Fitting an antibody to the helices of a NifU domain

A helical surface that mixes greasy side chains with acidic and basic ones poses a chemical problem: a binder must cover the nonpolar parts without stranding the charges away from water. The target here is a bacterial NIF system FeS cluster assembly NifU C-terminal domain-containing protein, and the binder is an antibody Fv. All structures and binding effects below are computed, and would need confirming by experiment.

Target sequence: MTKSPIQSEVERVLDAMRPVIQEDGGDIELVSVDEAGNVKIRFQGACVSCPSRAMTLQSLIERNLREYVPGFASVTAEEA

Starting antibody: VH: QVQLQQSGPELVRPGASVKMSCKASGYTFDDEVIHWVKQRPGQALEWIGMIITDTGSATLNQKFRGKATLNVDKSSNTAYMQLSSLTSEDSAVYYCARIYNGKSYWGQGTTLTVSS VL: DIQMTQSPASLSASVGETVTITCRASENVNFFLTWYQQKQGKSPQLLVYNADSLAEGVPSRFSGSGSGTQFSLKINSLQPEDFGGYFCQHSLGEPLTFGGGTKLEVK

Predicted complex (target, then binder):
Amino acid sequence: MTKSPIQSEVERVLDAMRPVIQEDGGDIELVSVDEAGNVKIRFQGACVSCPSRAMTLQSLIERNLREYVPGFASVTAEEA
Amino acid sequence: QVQLQQSGPELVRPGASVKMSCKASGYTFDDEVIHWVKQRPGQALEWIGMIITDTGSATLNQKFRGKATLNVDKSSNTAYMQLSSLTSEDSAVYYCARIYNGKSYWGQGTTLTVSS
Amino acid sequence: DIQMTQSPASLSASVGETVTITCRASENVNFFLTWYQQKQGKSPQLLVYNADSLAEGVPSRFSGSGSGTQFSLKINSLQPEDFGGYFCQHSLGEPLTFGGGTKLEVK
């Protein structure tokens, strides 16, 4: 199946942010984006072992998506 | 019709505190962010911080820790910023702003004058 | 903190001219760069977000370009309403920082 327009924009944002996240030894994976704009992510590496870092990164991601990606509704992190 | 209406100008003495408001109309605060920005005359803008309107969780620029406190009252659809221990360096125009879906909505600014 | 260096600080031009304003980030901000216009005594207005996307209602004579650390705002065929202040801001991470601004004045 082809990706939805919003999934493509979400992927673009997440990919642009990954170098900064990876510099700290963590990473992020896109799990899903539904048609209503609900985004699910999963933290990896150092982000898994530091919940406060993961929350800070999720807040940063959410701000960029909400402000600059039309159709965005929410972002949640998959629980490990 | 989305608007951010800020409180009026303030003239205060050094050492005092001031609390400014930013009231939203045309929409109801939801899971979003209100930014606060300082601009001294003839100078660049400075980002003070932001507050998530749903949770009241604030993030401040380190430069403004101990100076600014951000709050939100969802029932009145209003965000607040308090500035403490005022000095002449705090004299500026202060803006609140919402950025959503590639659009920006700015308050009209609150002018603060700190004078002895 | 990521520093934004904007040039020129001031610029004189005539109606109908084309001008370019630049912004350099001290660190790679990818495409997380916005441009604002601010008229004297007024609130800022969003012109460009994500480096090259025009905000709603912004005339097509405005264009943004660049990525990483080097960005430009170009204004083709200046109109009288285009004179005023311009500044960039990165939105990659906190703190969000602004460029020093460019005053665009009528010659």

H: and L: mark the antibody's heavy and light chains, and unprefixed residues belong to the target. Numbering runs sequentially along each chain. Each candidate is built from and compared with the template, the best design so far.

In CDR-L3, L:S91 hydrogen-bonds through backbone to R63 and N64. What does L:S91T do?

Prediction: Binding is boosted, and this candidate becomes the template. Threonine keeps those bonds and also touches Y68. Its extra methyl group probably fills a little space beside that ring.

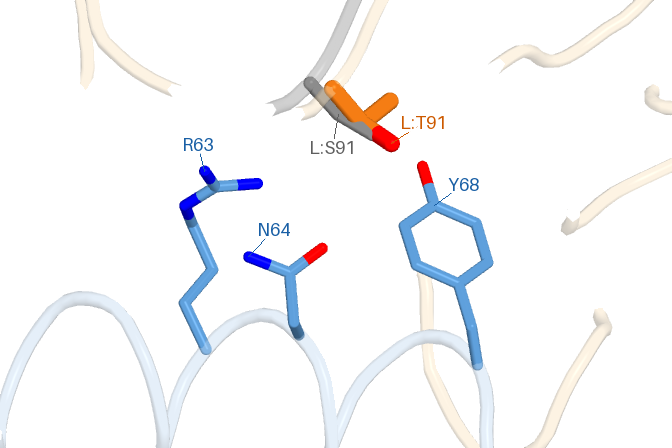
L:S91T beside target R63, N64 and Y68, with the old side chain gray, the new one orange and the target's residues blue. In every panel, a dashed line is a polar contact in that particular model; a bond that most other predictions lack is treated as absent in the text.

L:F32, in CDR-L1, rests against V13, A16, M17 and N64. How does L:F32Y fare?

Prediction: The substitution is computed to be strongly unfavorable and is dropped. The model cannot place the antibody reliably, so there are no new contacts to read. Plausibly, this largely nonpolar patch offers neither room nor a partner for a hydroxyl.

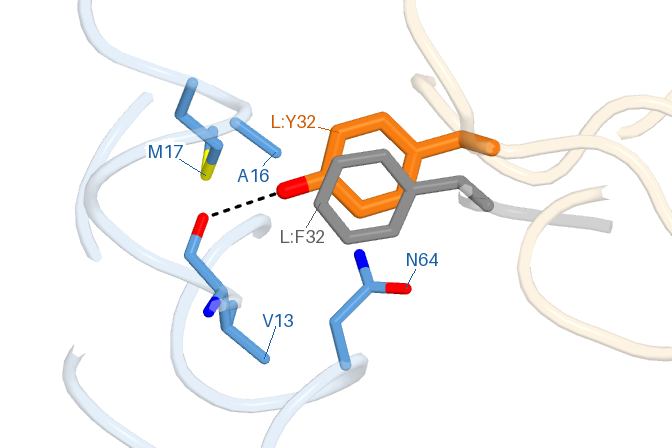
L:F32Y with target V13, A16, M17 and N64.

L:L92, in CDR-L3, leans on V20. What follows from L:L92F?

Prediction: Affinity is lower, so leucine stays. The ring reaches M17 as well as V20, but L:T91 leaves Y68, and H:Y100 and H:N101 lose their contacts with R66. The bulkier residue may nudge the antibody out of register.

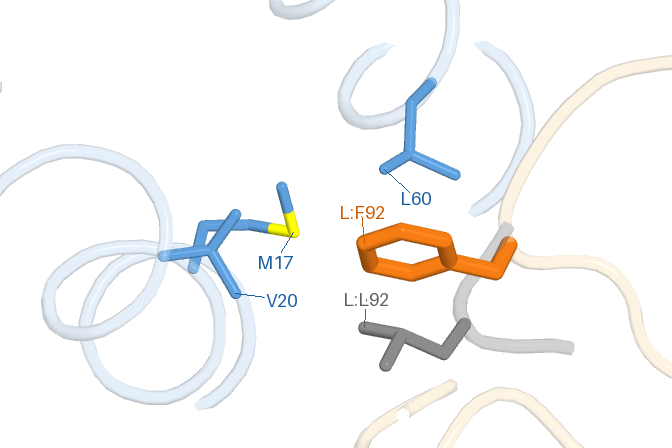
L:L92F with target M17, V20 and L60.

H:D31, in CDR-H1, forms a salt bridge and a backbone hydrogen bond with R66, although it lies near the like-charged E62. Framework residue L:Y49 touches Y68. What happens with H:D31N and L:Y49Q together?

Prediction: Binding is greatly diminished, and neither is kept. H:N31 bonds to the backbone of A73 in place of R66, which H:Y100 and H:N101 also release. L:Q49 still touches Y68, and L:T91 gains a hydrogen bond to it, while H:I99 loses contact with that ring. The loosened hold on R66 may be costly, but either substitution could be responsible.

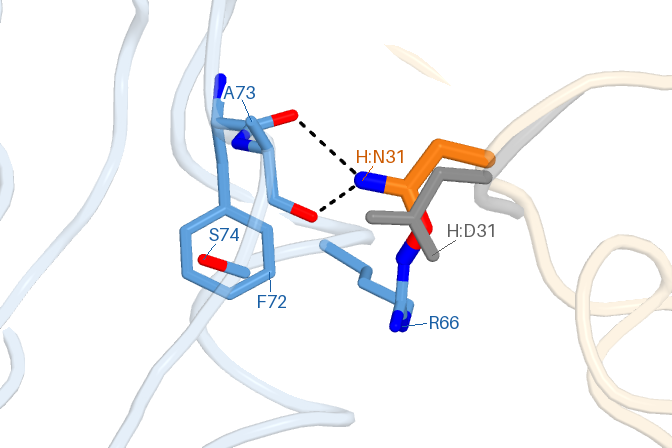
H:D31N with target R66, F72, A73 and S74, the old binder overlaid on the new pose.

L:N30, in CDR-L1, lies against A16. What is the effect of L:N30G?

Prediction: Predicted affinity is lower, and the template stands. Glycine makes no lasting contact with the target. Removing the side chain uncovers A16 and may also make the loop floppier.

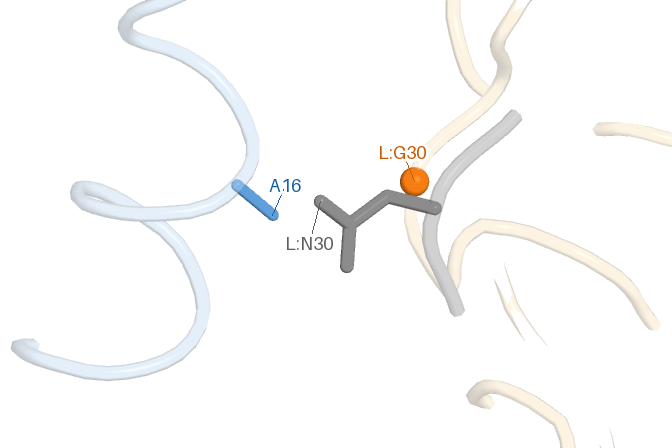
L:N30G with target A16.

L:F32 covers V13, A16, M17 and N64, while L:D52 in CDR-L2 forms a salt bridge with R12. How does the pair L:F32I and L:D52Q compare?

Prediction: The pair is computed to be unfavorable and is set aside. Isoleucine reaches only A16 and glutamine lets go of R12, although L:N30 gains a hydrogen bond to the A16 backbone. Reduced nonpolar cover and the missing charge pair could each contribute.

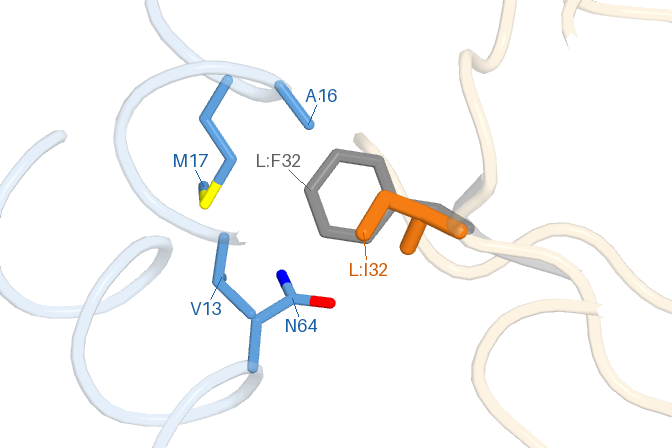
L:F32I with target V13, A16, M17 and N64.

H:H35 hydrogen-bonds to E67. What comes of H:H35W?

Prediction: Binding is sharply diminished, so histidine remains. No dependable arrangement of the complex emerges. Tryptophan can also donate a hydrogen bond, but its larger ring probably cannot fit where histidine meets the glutamate.

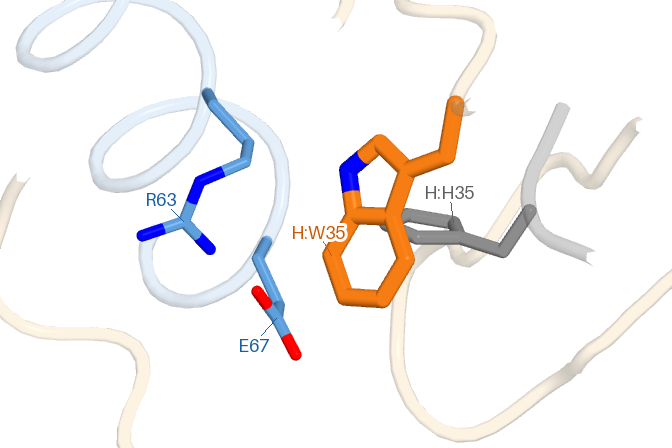
H:H35W with target R63 and E67.

L:F31, in CDR-L1, lies across R12, V13 and A16. What does L:F31D bring?

Prediction: This candidate has lower predicted affinity and is discarded. Aspartate forms a salt bridge with R12 but gives up V13 and A16. A charge pair that competes with water apparently does not repay the lost nonpolar contact.

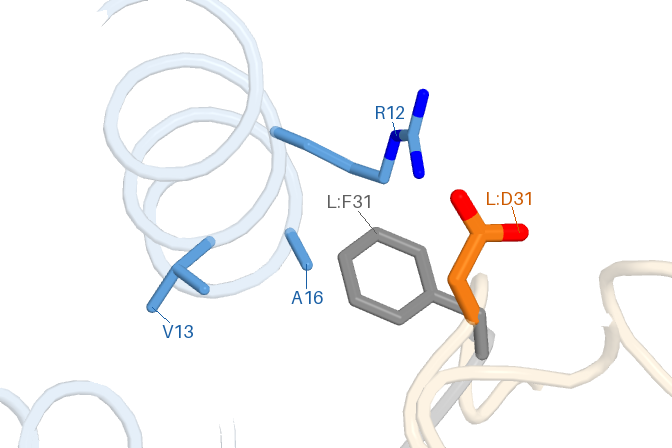
L:F31D with target R12, V13 and A16.

H:V33, in CDR-H1, touches R63, and L:G93, in CDR-L3, only grazes L60 and R63. What is the result of H:V33Y with L:G93I?

Prediction: Together they are predicted to boost binding, and both enter the template. Tyrosine maintains the contact with R63, and isoleucine settles against L60. H:D31 also presses against R66, and L:L92 gains a backbone hydrogen bond to R63. Fuller coverage of this helix is a likely explanation, though the gain cannot be assigned to either substitution alone.

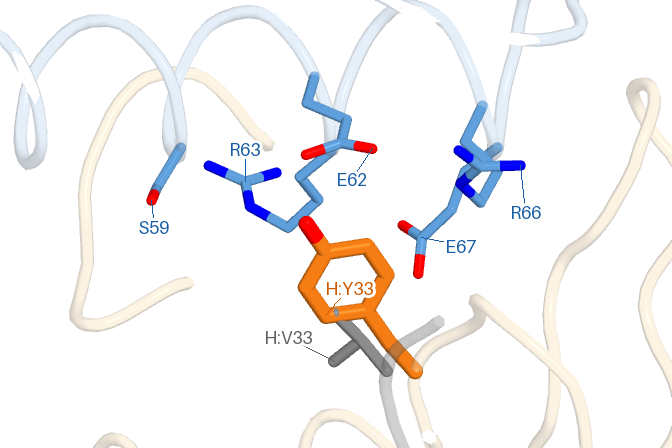
H:V33Y with target S59, E62, R63, R66 and E67.

H:S104, in CDR-H3, has no persistent contact with the target. Does H:S104T matter?

Prediction: Affinity is higher, and the substitution is carried forward. Threonine also stays clear of the target, but contacts shift elsewhere. H:Y33 hydrogen-bonds to E62, and L:F31 meets Y68 as H:I99 leaves it. H:D31 loses both its salt bridge with R66 and its closeness to E62, while L:E27 approaches the like-charged E23. These mixed changes do not clearly explain the gain, which may come indirectly from the loop's shape.

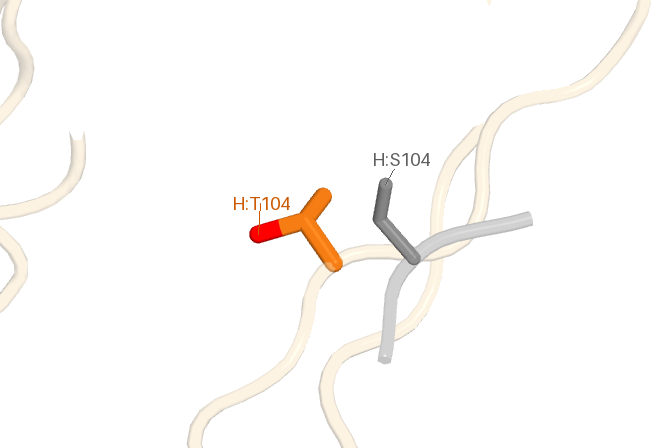
H:S104T, with the old binder overlaid on the new pose and no target residue near enough to draw.

H:G102, in CDR-H3, shares a backbone-to-backbone hydrogen bond with E67. How does H:G102D turn out?

Prediction: It is computed to be highly unfavorable, and glycine is retained. Aspartate loses hold of the target. The contacts of H:Y33 with E62, H:N101 with P70 and L:F31 with Y68 also go, while L:N50 picks up Y68. The loop may need glycine's backbone freedom, and an acid near E67 could add repulsion.

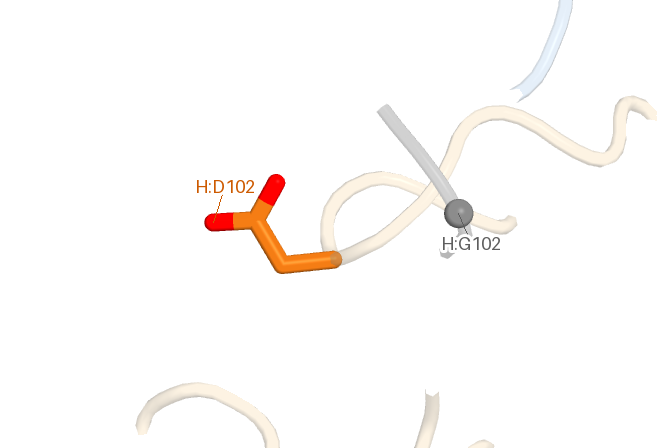
H:G102D, with the old binder overlaid on the new pose and no target residue within drawing range.

H:N101 also bonds backbone to backbone with E67, and touches P70. What about H:N101D?

Prediction: Predicted affinity is essentially unchanged, and the template keeps asparagine. Both contacts survive. The bond uses main-chain atoms and the side chains are similar in shape, which probably makes the added charge tolerable.

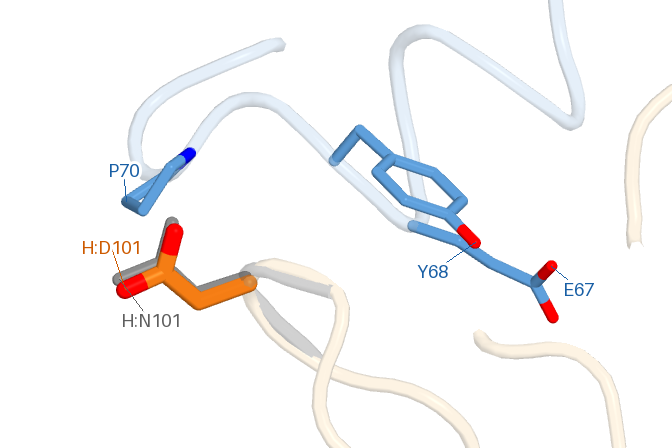
H:N101D with target E67, Y68 and P70.

H:T55, in CDR-H2, does not engage the target. What if H:T55S accompanies H:N101D, at the position touching E67 and P70?

Prediction: The pair is computed to be about neutral and is not adopted. Serine stays off the target, and aspartate again preserves its contacts. Since H:N101D alone changes little, the methyl group of H:T55 seems dispensable too.

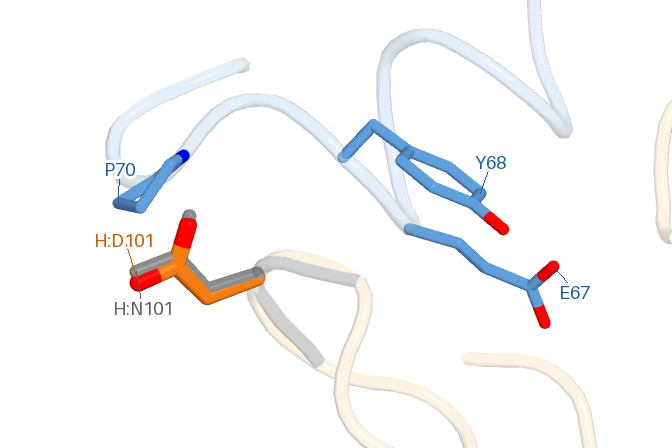
H:N101D, from the paired candidate, with target E67, Y68 and P70.

H:T53, also in CDR-H2, makes no regular contact with the target. What does H:T53P change?

Prediction: Affinity stays about level, so the template is unaltered. Proline does not engage the target either. H:I52 gains contact with R66 as H:D31 stops pressing against it, and L:I93 reaches V20. The loop seems to tolerate the rigid residue, with the shifts roughly cancelling.

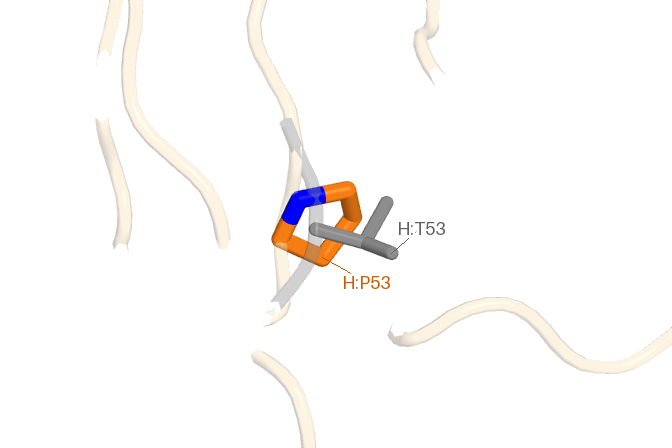
H:T53P, with no target residue close enough to draw.

In CDR-H3, H:I99 sits against E67 and H:Y100 against P70. How do H:I99L and H:Y100F fare together?

Prediction: They are predicted to diminish binding and are left out. Leucine merely brushes E67, while phenylalanine touches both E67 and P70. H:D31 regains its salt bridge with R66, but H:Y33 loses its bond to E62. Altered branching or the missing hydroxyl may disturb the fit, and their effects cannot be separated.

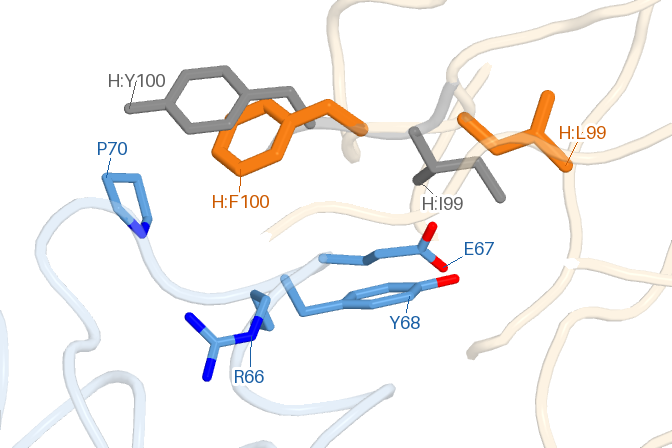
H:I99L and H:Y100F with target R66, E67, Y68 and P70.

The best design carries H:V33Y, H:S104T, L:S91T and L:G93I. Its predicted affinity is far higher than the starting antibody's, and its interface is modelled with confidence.

Final antibody: VH: QVQLQQSGPELVRPGASVKMSCKASGYTFDDEYIHWVKQRPGQALEWIGMIITDTGSATLNQKFRGKATLNVDKSSNTAYMQLSSLTSEDSAVYYCARIYNGKTYWGQGTTLTVSS VL: DIQMTQSPASLSASVGETVTITCRASENVNFFLTWYQQKQGKSPQLLVYNADSLAEGVPSRFSGSGSGTQFSLKINSLQPEDFGGYFCQHTLIEPLTFGGGTKLEVK

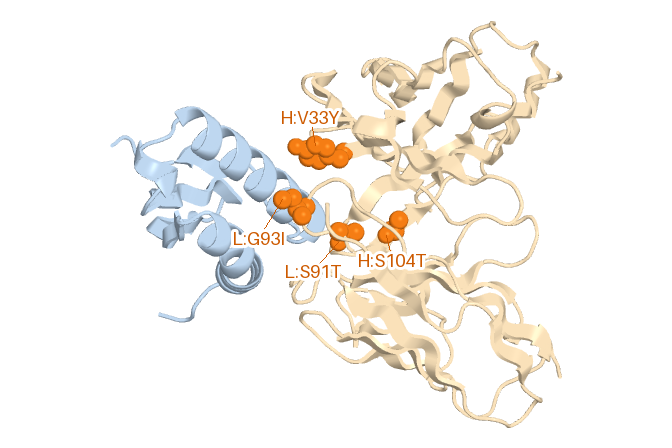
The final complex, with the target pale blue, the binder pale orange and side chains that differ from the start as orange spheres.

For the target's nonpolar patch around V13, A16 and M17, the predictions favor phenylalanine at L:31 and L:32, flanked by asparagine at L:30 and leucine at L:92. Along the helix from L60 to Y68, they favor threonine at L:91 beside Y68, and the combination of isoleucine at L:93 against L60 with tyrosine at H:33 across E62 and R63. E67 is best served by histidine at H:35 and the CDR-H3 backbone, with glycine at H:102 and either asparagine or aspartate at H:101. Threonine is preferred at H:104, away from the target, while H:53 and H:55 tolerate the changes tried.

The predictions argue against extra bulk at H:35 or L:92, a hydroxyl on the L:32 ring, an acid at H:102, and trading the L:31 ring for a salt bridge. On paired evidence only, they also favor leaving H:D31, H:I99, H:Y100, L:Y49 and L:D52 as they are.